# Substitutions in a minibinder against an AraC effector-binding domain-containing protein

The target is an AraC effector-binding domain-containing protein from Bacteroidota, possibly just one domain of it.

Target sequence: MNANIEIKEIPTLELAFITQIGHEGLGNAYAKLIQWAAPKGLLKEDSKMATIYHDSFKITDPDKVRMSACLILNEKTEVSGEIGLTTIEKGKFIVGHFEIGIHEFEKSWTGLFIWMNENGYKKAERNPFEIYHNNFNEHPEKIAIVDFYIPIE

Starting minibinder: GAREGETLEERMMREAAEIVVKYLYIQGPRIKNRSPEERERFRELVRELREIVKDNPRMREVLDYILRELD

Modelled complex:
């Protein structure tokens, strides 16, 4: 497993989001976020996208997993219509830094939850999420550089 | 990475498509035992995304692989 696992205090994140059920609408959700953000000058060279998981994809039908497509915001922003604002509140997280192929995402999440249990941490009643740091196919090895976050008590 | 002449919006749209392709790649094998209607809807989604990322040869390759797995 190509991972670095740490316990980190994460500052409050501000996010614009659209929640979708299943994979079918996720692309449209991200497209709407980006198209909304661009004319407002909210897209920066260091802008990050995130996915917040509201259901476990291990036990939930793929077409029924609720996910939020998110754009992390660097400034106070007003939203309207189907785009919402949310925060990931400051707190303690297990953070796994993974450099993995797309076929390794499921087992990497499973491994991170196993690590949590083996090390005696308890998941908080908040949602896990991931933050992407690269274009997967532009990496020389065609891998994602991604951080997985499990909120802990 | 930005491409020559690519705006930030275009780059982030391409990045978003890559995130979606990841989910389609993971879910493809789980979908092939669905009804013919559900599988065709999934194929249509993959084709639409393929058009969005058509100037990305590596992403086209992944999407073409997914389509072959659903045949």
């Amino acid at each position: 497993m190509n991972a670095n696992i740490e316990i980190k205090e994460i500052p409050t994140l501000e996010l614009a989001f659209i929640t979708q059920i299943g994979h079918e609408g996720l692309g449209n959700a991200y497209a709407k976020l980006i198209q909304w953000a661009a004319p407002k000058g909210l897209l920066k060279e260091d802008s990050k996208m995130a996915t917040i998981y509201h259901d476990s994809f291990k036990i939930t039908d793929p077409d029924k997993v609720r996910m939020s497509a998110c754009l992390i915001l660097n400034e106070k922003t007003e939203v309207s219509g189907e785009i919402g604002l949310t925060t990931i509140e400051k707190g303690k997280f297990i953070v796994g830094h993974f450099e993995i192929g797309i076929h390794e995402f499921e087992k990497s999440w499973t491994g991170l939850f196993i690590w949590m249990n083996e090390n005696g941490y308890k998941k908080a009643e908040r949602n896990p999420f991931e933050i992407y740091h690269n274009n997967f196919n532009e990496h020389p090895e065609k891998i994602a550089i991604v951080d997985f976050y499990i909120p802990i008590e | 990475g930005a491409r020559e002449g690519e705006t930030l919006e275009e780059r982030m749209m391409r990045e978003a498509a890559e995130i979606v392709v990841k989910y389609l790649y993971i879910q493809g094998p789980r979908i092939k035992n669905r009804s013919p209607e559900e599988r065709e809807r999934f194929r249509e989604l993959v084709r639409e995304l393929r058009e969005i990322v058509k100037d990305n040869p590596r992403m086209r390759e992944v999407l073409d692989y997914i389509l072959r797995e659903l045949d």

Every structure here, and every gain, loss or tie, is computed rather than measured.

## A2R, M13Q and R34K

Together, A2R, M13Q and R34K are predicted to improve binding, and this mutant becomes the incumbent. Arg2 gives a previously idle loop position a salt bridge to target Glu45. In helix 1, Gln13 keeps methionine's packing on target Ala31 and Ile34, gives up Gln35, and hydrogen-bonds to the Ala31 backbone. Lys34 preserves the loop's salt bridges to target Asp61 and Asp63. The added polar contacts may explain the gain, but no substitution is isolated.

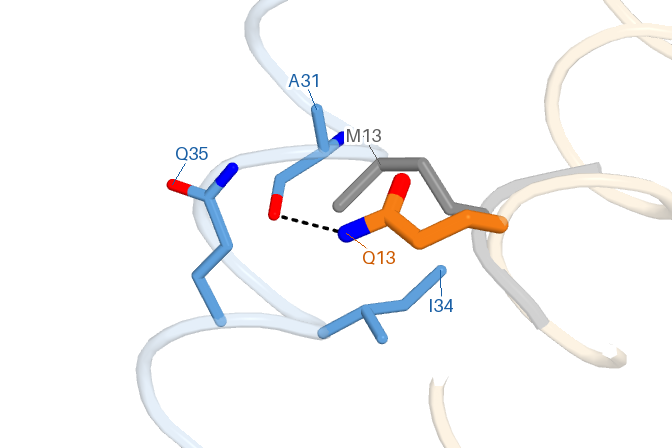
M13Q beside target Ala31, Ile34 and Gln35, with the old side chain gray, the new one orange and target residues blue. Throughout, dashed lines are the polar contacts of just the one model drawn; only those that persist from model to model count as bonds in the text.

## Y23N, L24Y and R30E

Predicted affinity falls sharply with Y23N, L24Y and R30E, all in helix 1, and no reliable complex emerges. In the incumbent, Tyr23 packs against target Leu26, Tyr53 and Met67 and hydrogen-bonds to Thr51, Tyr53 and Glu130, while Leu24 meets target His23. Arg30 pairs with target Glu106, so reversing its charge could turn attraction into repulsion.

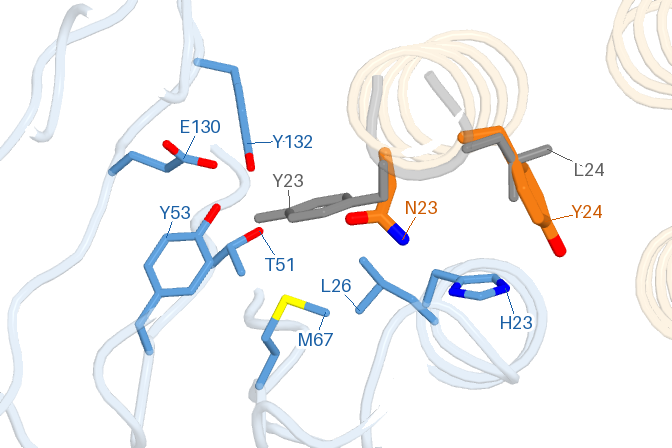
Y23N and L24Y near target His23, Leu26, Tyr53 and Glu130.

## V20S, R41K and R58M

The V20S, R41K, R58M mutant is a much poorer predicted binder. Ser20 trades valine's packing on target Gly27 for a hydrogen bond to its backbone. In helix 2, Lys41 loses arginine's salt bridge to target Glu24, and in helix 3, Met58 adds contact with target Pro140 and a backbone hydrogen bond to Lys142. The new interactions apparently do not repay the lost ones.

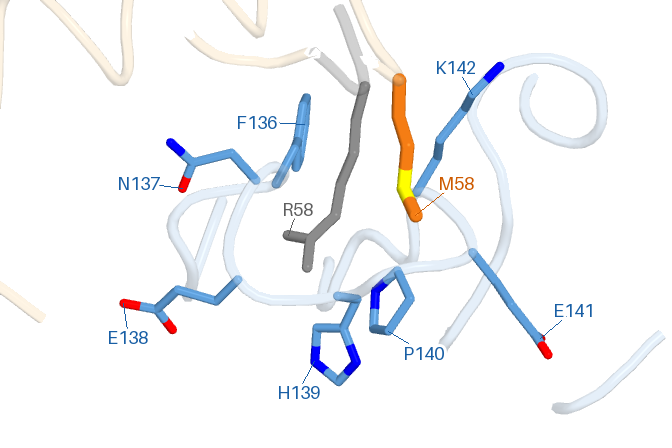
R58M beside target Pro140 and Lys142.

## E9A

E9A alone is predicted to be strongly deleterious, leaving the binder's placement uncertain. Glu9, in helix 1, only packs against target Ala38. Alanine removes both reach and charge, but so modest a contact does not explain the size of the loss.

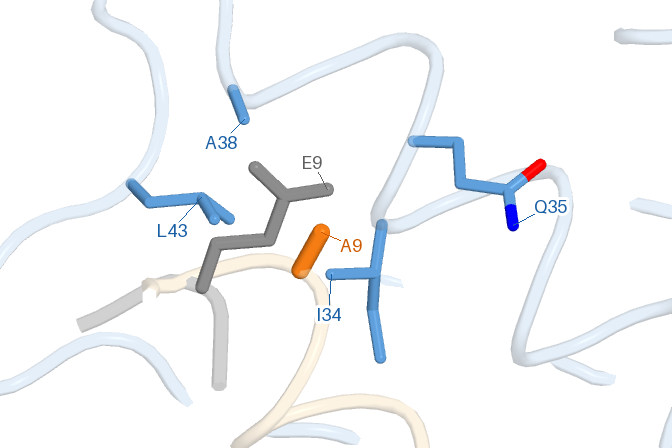
E9A, overlaid on the incumbent's pose, near target Ile34 and Ala38.

## E9V

With E9V, predicted affinity falls, though less steeply than with alanine. Val9 merely grazes target Ile34, Ala38 and Leu43. Binder Gln13 also loses its hold on target Ala31, and binder Lys34 its bridge to Asp61. Valine may be too short to replace glutamate's packing, even beside nonpolar neighbors.

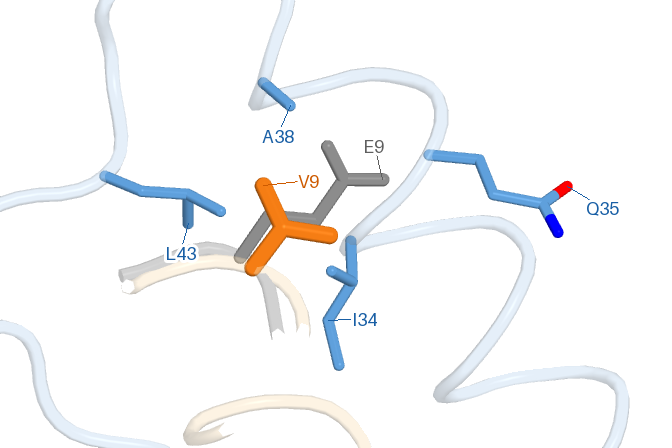
E9V near target Ile34, Ala38 and Leu43.

## R14Y

R14Y is predicted to weaken binding greatly, and the model finds no convincing pose. Arg14, in helix 1, only brushes target Asn137 in the incumbent, which explains little. It does pair with target Glu138 in the starting design, so its positive charge may matter.

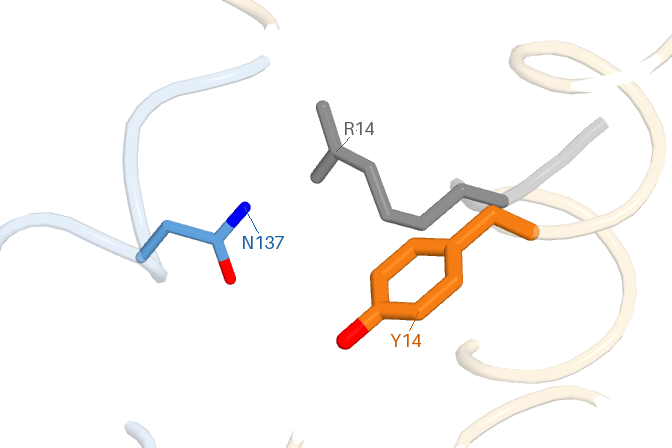
R14Y, overlaid on the incumbent's pose, beside target Asn137.

## E9Q, E15P and Y25P

Combining E9Q, E15P and Y25P is predicted to impair binding severely, with no dependable pose. Glu15 had rested on target Asn134, and Tyr25 on Ile102 and His103. Proline lacks the backbone NH that a helix needs, so two in helix 1 probably distort it, masking whatever Gln9 does.

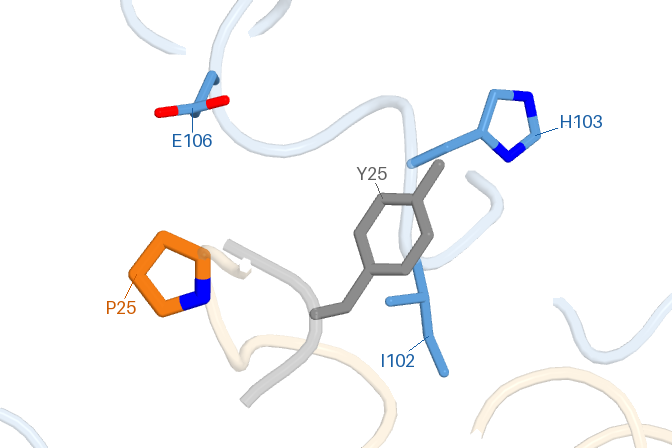
Y25P, overlaid on the incumbent's pose, near target Ile102 and His103.

## L8M, Y25F and M59E

L8M, Y25F and M59E give a far poorer predicted binder that cannot be placed reliably. The first two are conservative changes, at Leu8 against target Leu43, Lys44 and Glu45, and at Tyr25 against Ile102 and His103. M59E is the likelier culprit, since it puts a charge where helix 3 packs on nonpolar target Ile102 and Phe136.

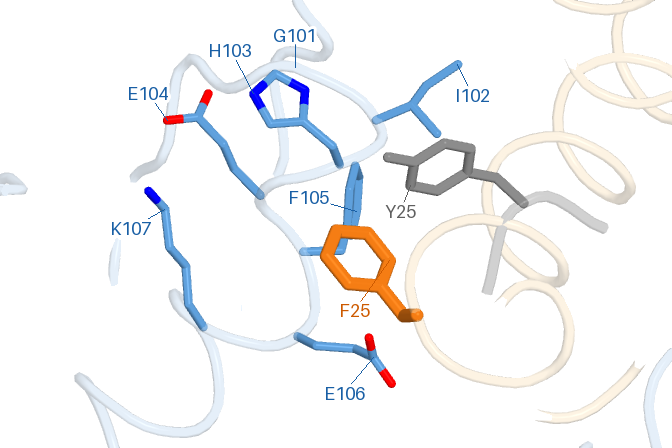
Y25F, overlaid on the incumbent's pose, near target Ile102 and His103.

## L8V, R41K and L45Y

Under L8V, R41K and L45Y, predicted affinity falls steeply and the pose becomes uncertain. Valine shortens the side chain lying along target Leu43 to Glu45 and favors helices less than leucine. R41K again alters the partner of target Glu24, and tyrosine adds bulk where Leu45 only skims target His23 and Glu24. Any of these could contribute.

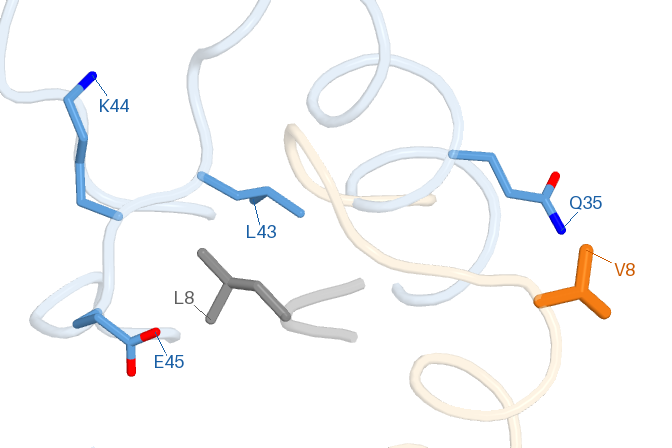
L8V, overlaid on the incumbent's pose, near target Leu43, Lys44 and Glu45.

## N56Y

N56Y is predicted to be highly deleterious, with no trustworthy complex. Asn56 makes only glancing contact with target Asn137, too little to account for this. It sits in the loop before helix 3, where asparagine often stabilizes a helix's start, so the cost may lie in the binder's fold.

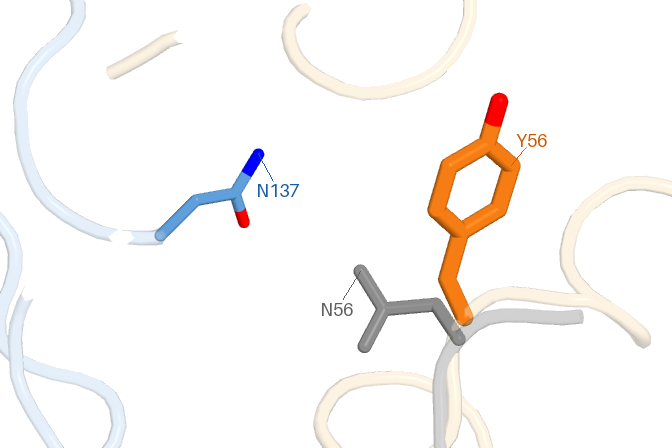
N56Y, overlaid on the incumbent's pose, beside target Asn137.

## K22R

K22R is predicted to be neutral, so the incumbent keeps lysine. Either residue at this helix 1 position packs on target Ile102 and Phe105 and bridges to Glu130. Arginine shifts a hydrogen bond from target Tyr132 to Tyr53, while binder Tyr23 loses its bonds to Thr51 and Glu130. A long, positive side chain seems to be what counts.

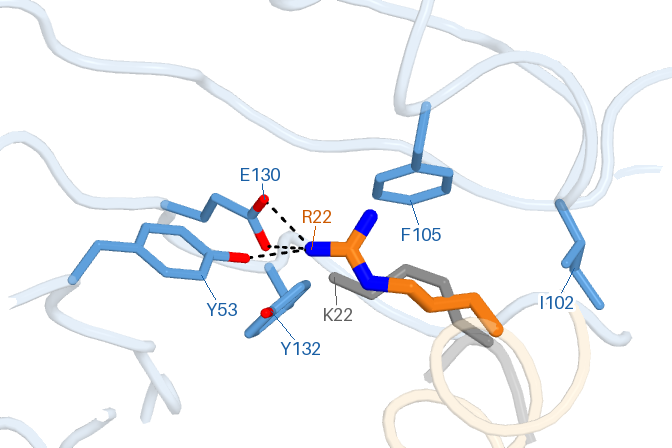
K22R among target Tyr53, Phe105, Glu130 and Tyr132.

## E18K, Q27E and M59F

The set E18K, Q27E and M59F is predicted to weaken binding drastically, and no credible pose remains. E18K reverses a helix 1 charge beside target Phe136, Q27E adds one by target His23 and Pro62, and M59F stiffens the side chain against Ile102 and Phe136. Their effects cannot be separated.

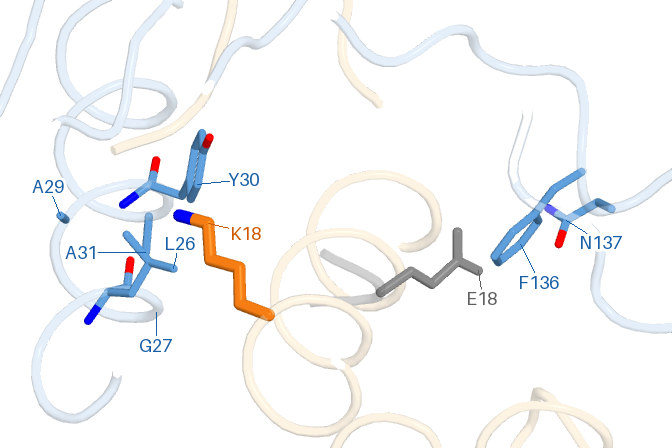
E18K, overlaid on the incumbent's pose, near target Phe136 and Asn137.

## E15L, Y23E and L45V

Predicted affinity rises with E15L, Y23E and L45V, making this the incumbent. Whereas Glu15 met only target Asn134, Leu15 packs on Met49, Tyr132, Asn135 and Phe136, a largely hydrophobic patch that suits it. Glu23 keeps contact with target Leu26 and the hydrogen bond to Tyr53, but sheds tyrosine's other interactions and sits near like-charged Glu130. Val45 has no lasting target contact. Leu15 plausibly drives the gain, although it is never tested alone.

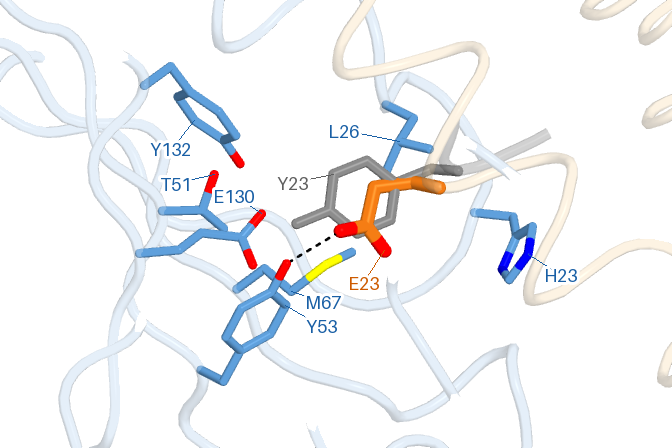
Y23E among target Leu26, Tyr53, Met67 and Glu130.

## R58D

R58D is predicted to be beneficial and is carried forward. Arg58 had lain against target Lys142, putting positive charges together, whereas Asp58 just grazes target Ile102. Relief of repulsion is a reasonable inference. Met58 also removed that charge, but its companion substitutions may have hidden any benefit.

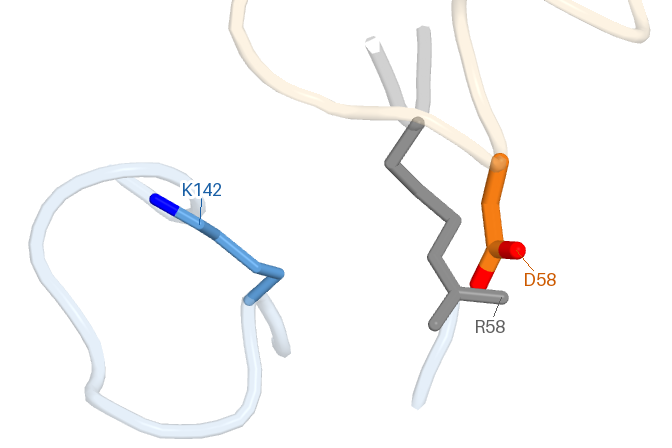
R58D beside target Lys142.

## E9G, E23R and F42R

Introducing E9G, E23R and F42R is predicted to impair binding heavily and leaves no well-defined pose. Arg23 might complement target Glu130, but it would sit next to binder Lys22, which already does so. Meanwhile, glycine strips the sensitive Glu9 side chain and tends to loosen helices, and F42R replaces a helix 2 ring resting on target Glu24. Arg23 cannot be judged separately.

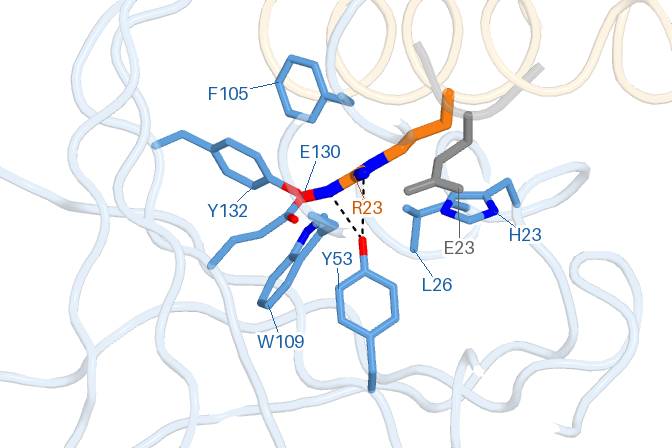
E23R near target Tyr53, Glu130 and Tyr132.

## V62I

V62I yields a better predicted binder, which takes over as the incumbent. Val62, in helix 3, scarcely reaches target Ile102, while the slightly longer isoleucine packs against it, probably filling a hydrophobic gap. Elsewhere, binder Ile19 regains target Met49, and binder Arg11 swaps a salt bridge to Glu138 for hydrogen bonds to Asn135 and the Glu45 backbone.

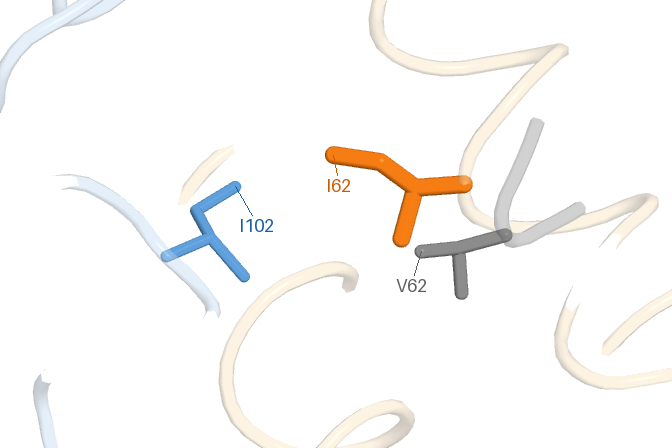
V62I beside target Ile102.

## E9D

E9D is predicted to weaken binding substantially. Aspartate keeps the charge but only skims target Ile34, Ala38 and Leu43. Nearby, binder Arg11 loses its bond to the target Glu45 backbone, and binder Met12 leaves Ser47. Charge alone seems insufficient, and reach may matter, since alanine, valine and aspartate are all shorter than glutamate.

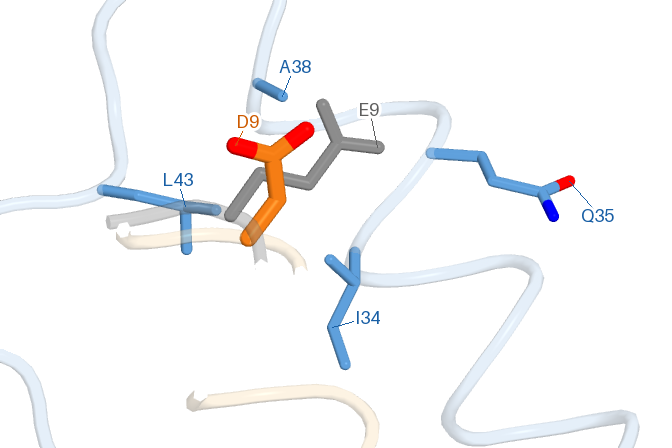
E9D near target Ile34, Ala38 and Leu43.

## E9D, E18M and K34Y

For E9D with E18M and K34Y, predicted affinity falls dramatically and the model cannot settle on a pose. Methionine cannot reproduce Glu18's hydrogen bonds to the backbone of target Phe136 and Asn137, nor tyrosine Lys34's salt bridges to Asp61 and Asp63. E9D is costly by itself, however, so their share is unknown.

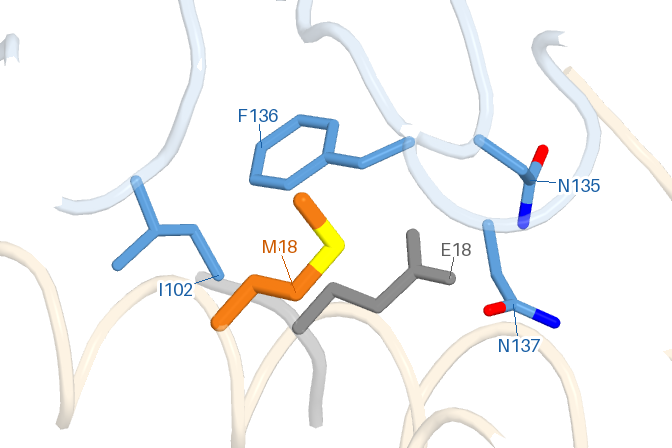
E18M, overlaid on the incumbent's pose, near target Asn135, Phe136 and Asn137.

## I26K

I26K is predicted to be markedly deleterious. Like isoleucine, lysine at this helix 1 position packs on target Glu106, but it forms no salt bridge despite the opposite charge. Binder Arg11 changes partners, and binder Met12 loses target Ser47. The site may prefer a nonpolar side chain, though the contacts do not fully explain the drop.

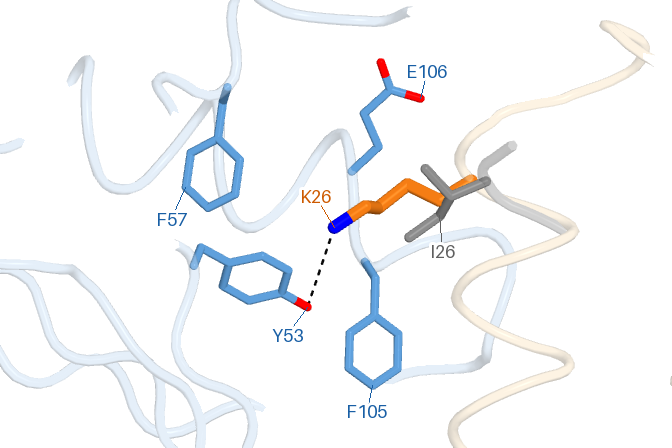
I26K near target Phe105 and Glu106.

## The resulting design

The best design is the V62I mutant, which also carries A2R, M13Q, E15L, Y23E, R34K, L45V and R58D. It is a far better predicted binder than the start, with a confidently modelled interface in which Asp58 now bridges to target Lys142.

Final sequence: GRREGETLEERMQRLAAEIVVKELYIQGPRIKNKSPEERERFREVVRELREIVKDNPDMREILDYILRELD

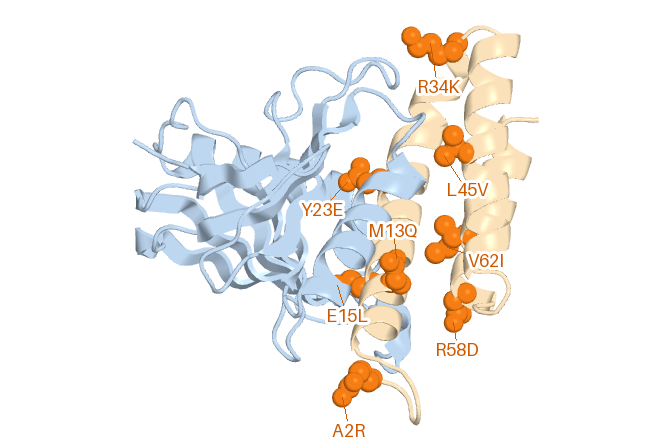
The whole final complex, with the target pale blue, the binder pale orange and side chains that differ from the start as orange spheres.

## What this target wants

The predictions favor an unbroken helix 1 carrying most of the interface. Its nonpolar Leu8, Met12, Leu15, Ala16, Ile19 and Val20 cover target Leu26, Tyr30, Ile34, Leu43, Met49 and Phe136. Binder Val21, Tyr25, Met59 and Ile62 surround target Ile102, where extra hydrophobic reach at 62 is favored.

Among polar binder positions, the models favor glutamate at 9, lysine or arginine at 22 for target Glu130, and aspartate over arginine at 58 for Lys142. The best design also places positive side chains at 2, 14, 30 and 34, facing target Glu45, Glu138, Glu106 and Asp61/Asp63 respectively, while binder Gln13 and Glu18 hydrogen-bond to the target backbone. Position 23 need not be aromatic.

The predictions most clearly disfavor shorter side chains at 9, tyrosine at 14 or 56, and lysine at 26. Prolines in helix 1, a charge at 59 and charge reversals at 18 or 30 also look risky, though they appear only in combinations.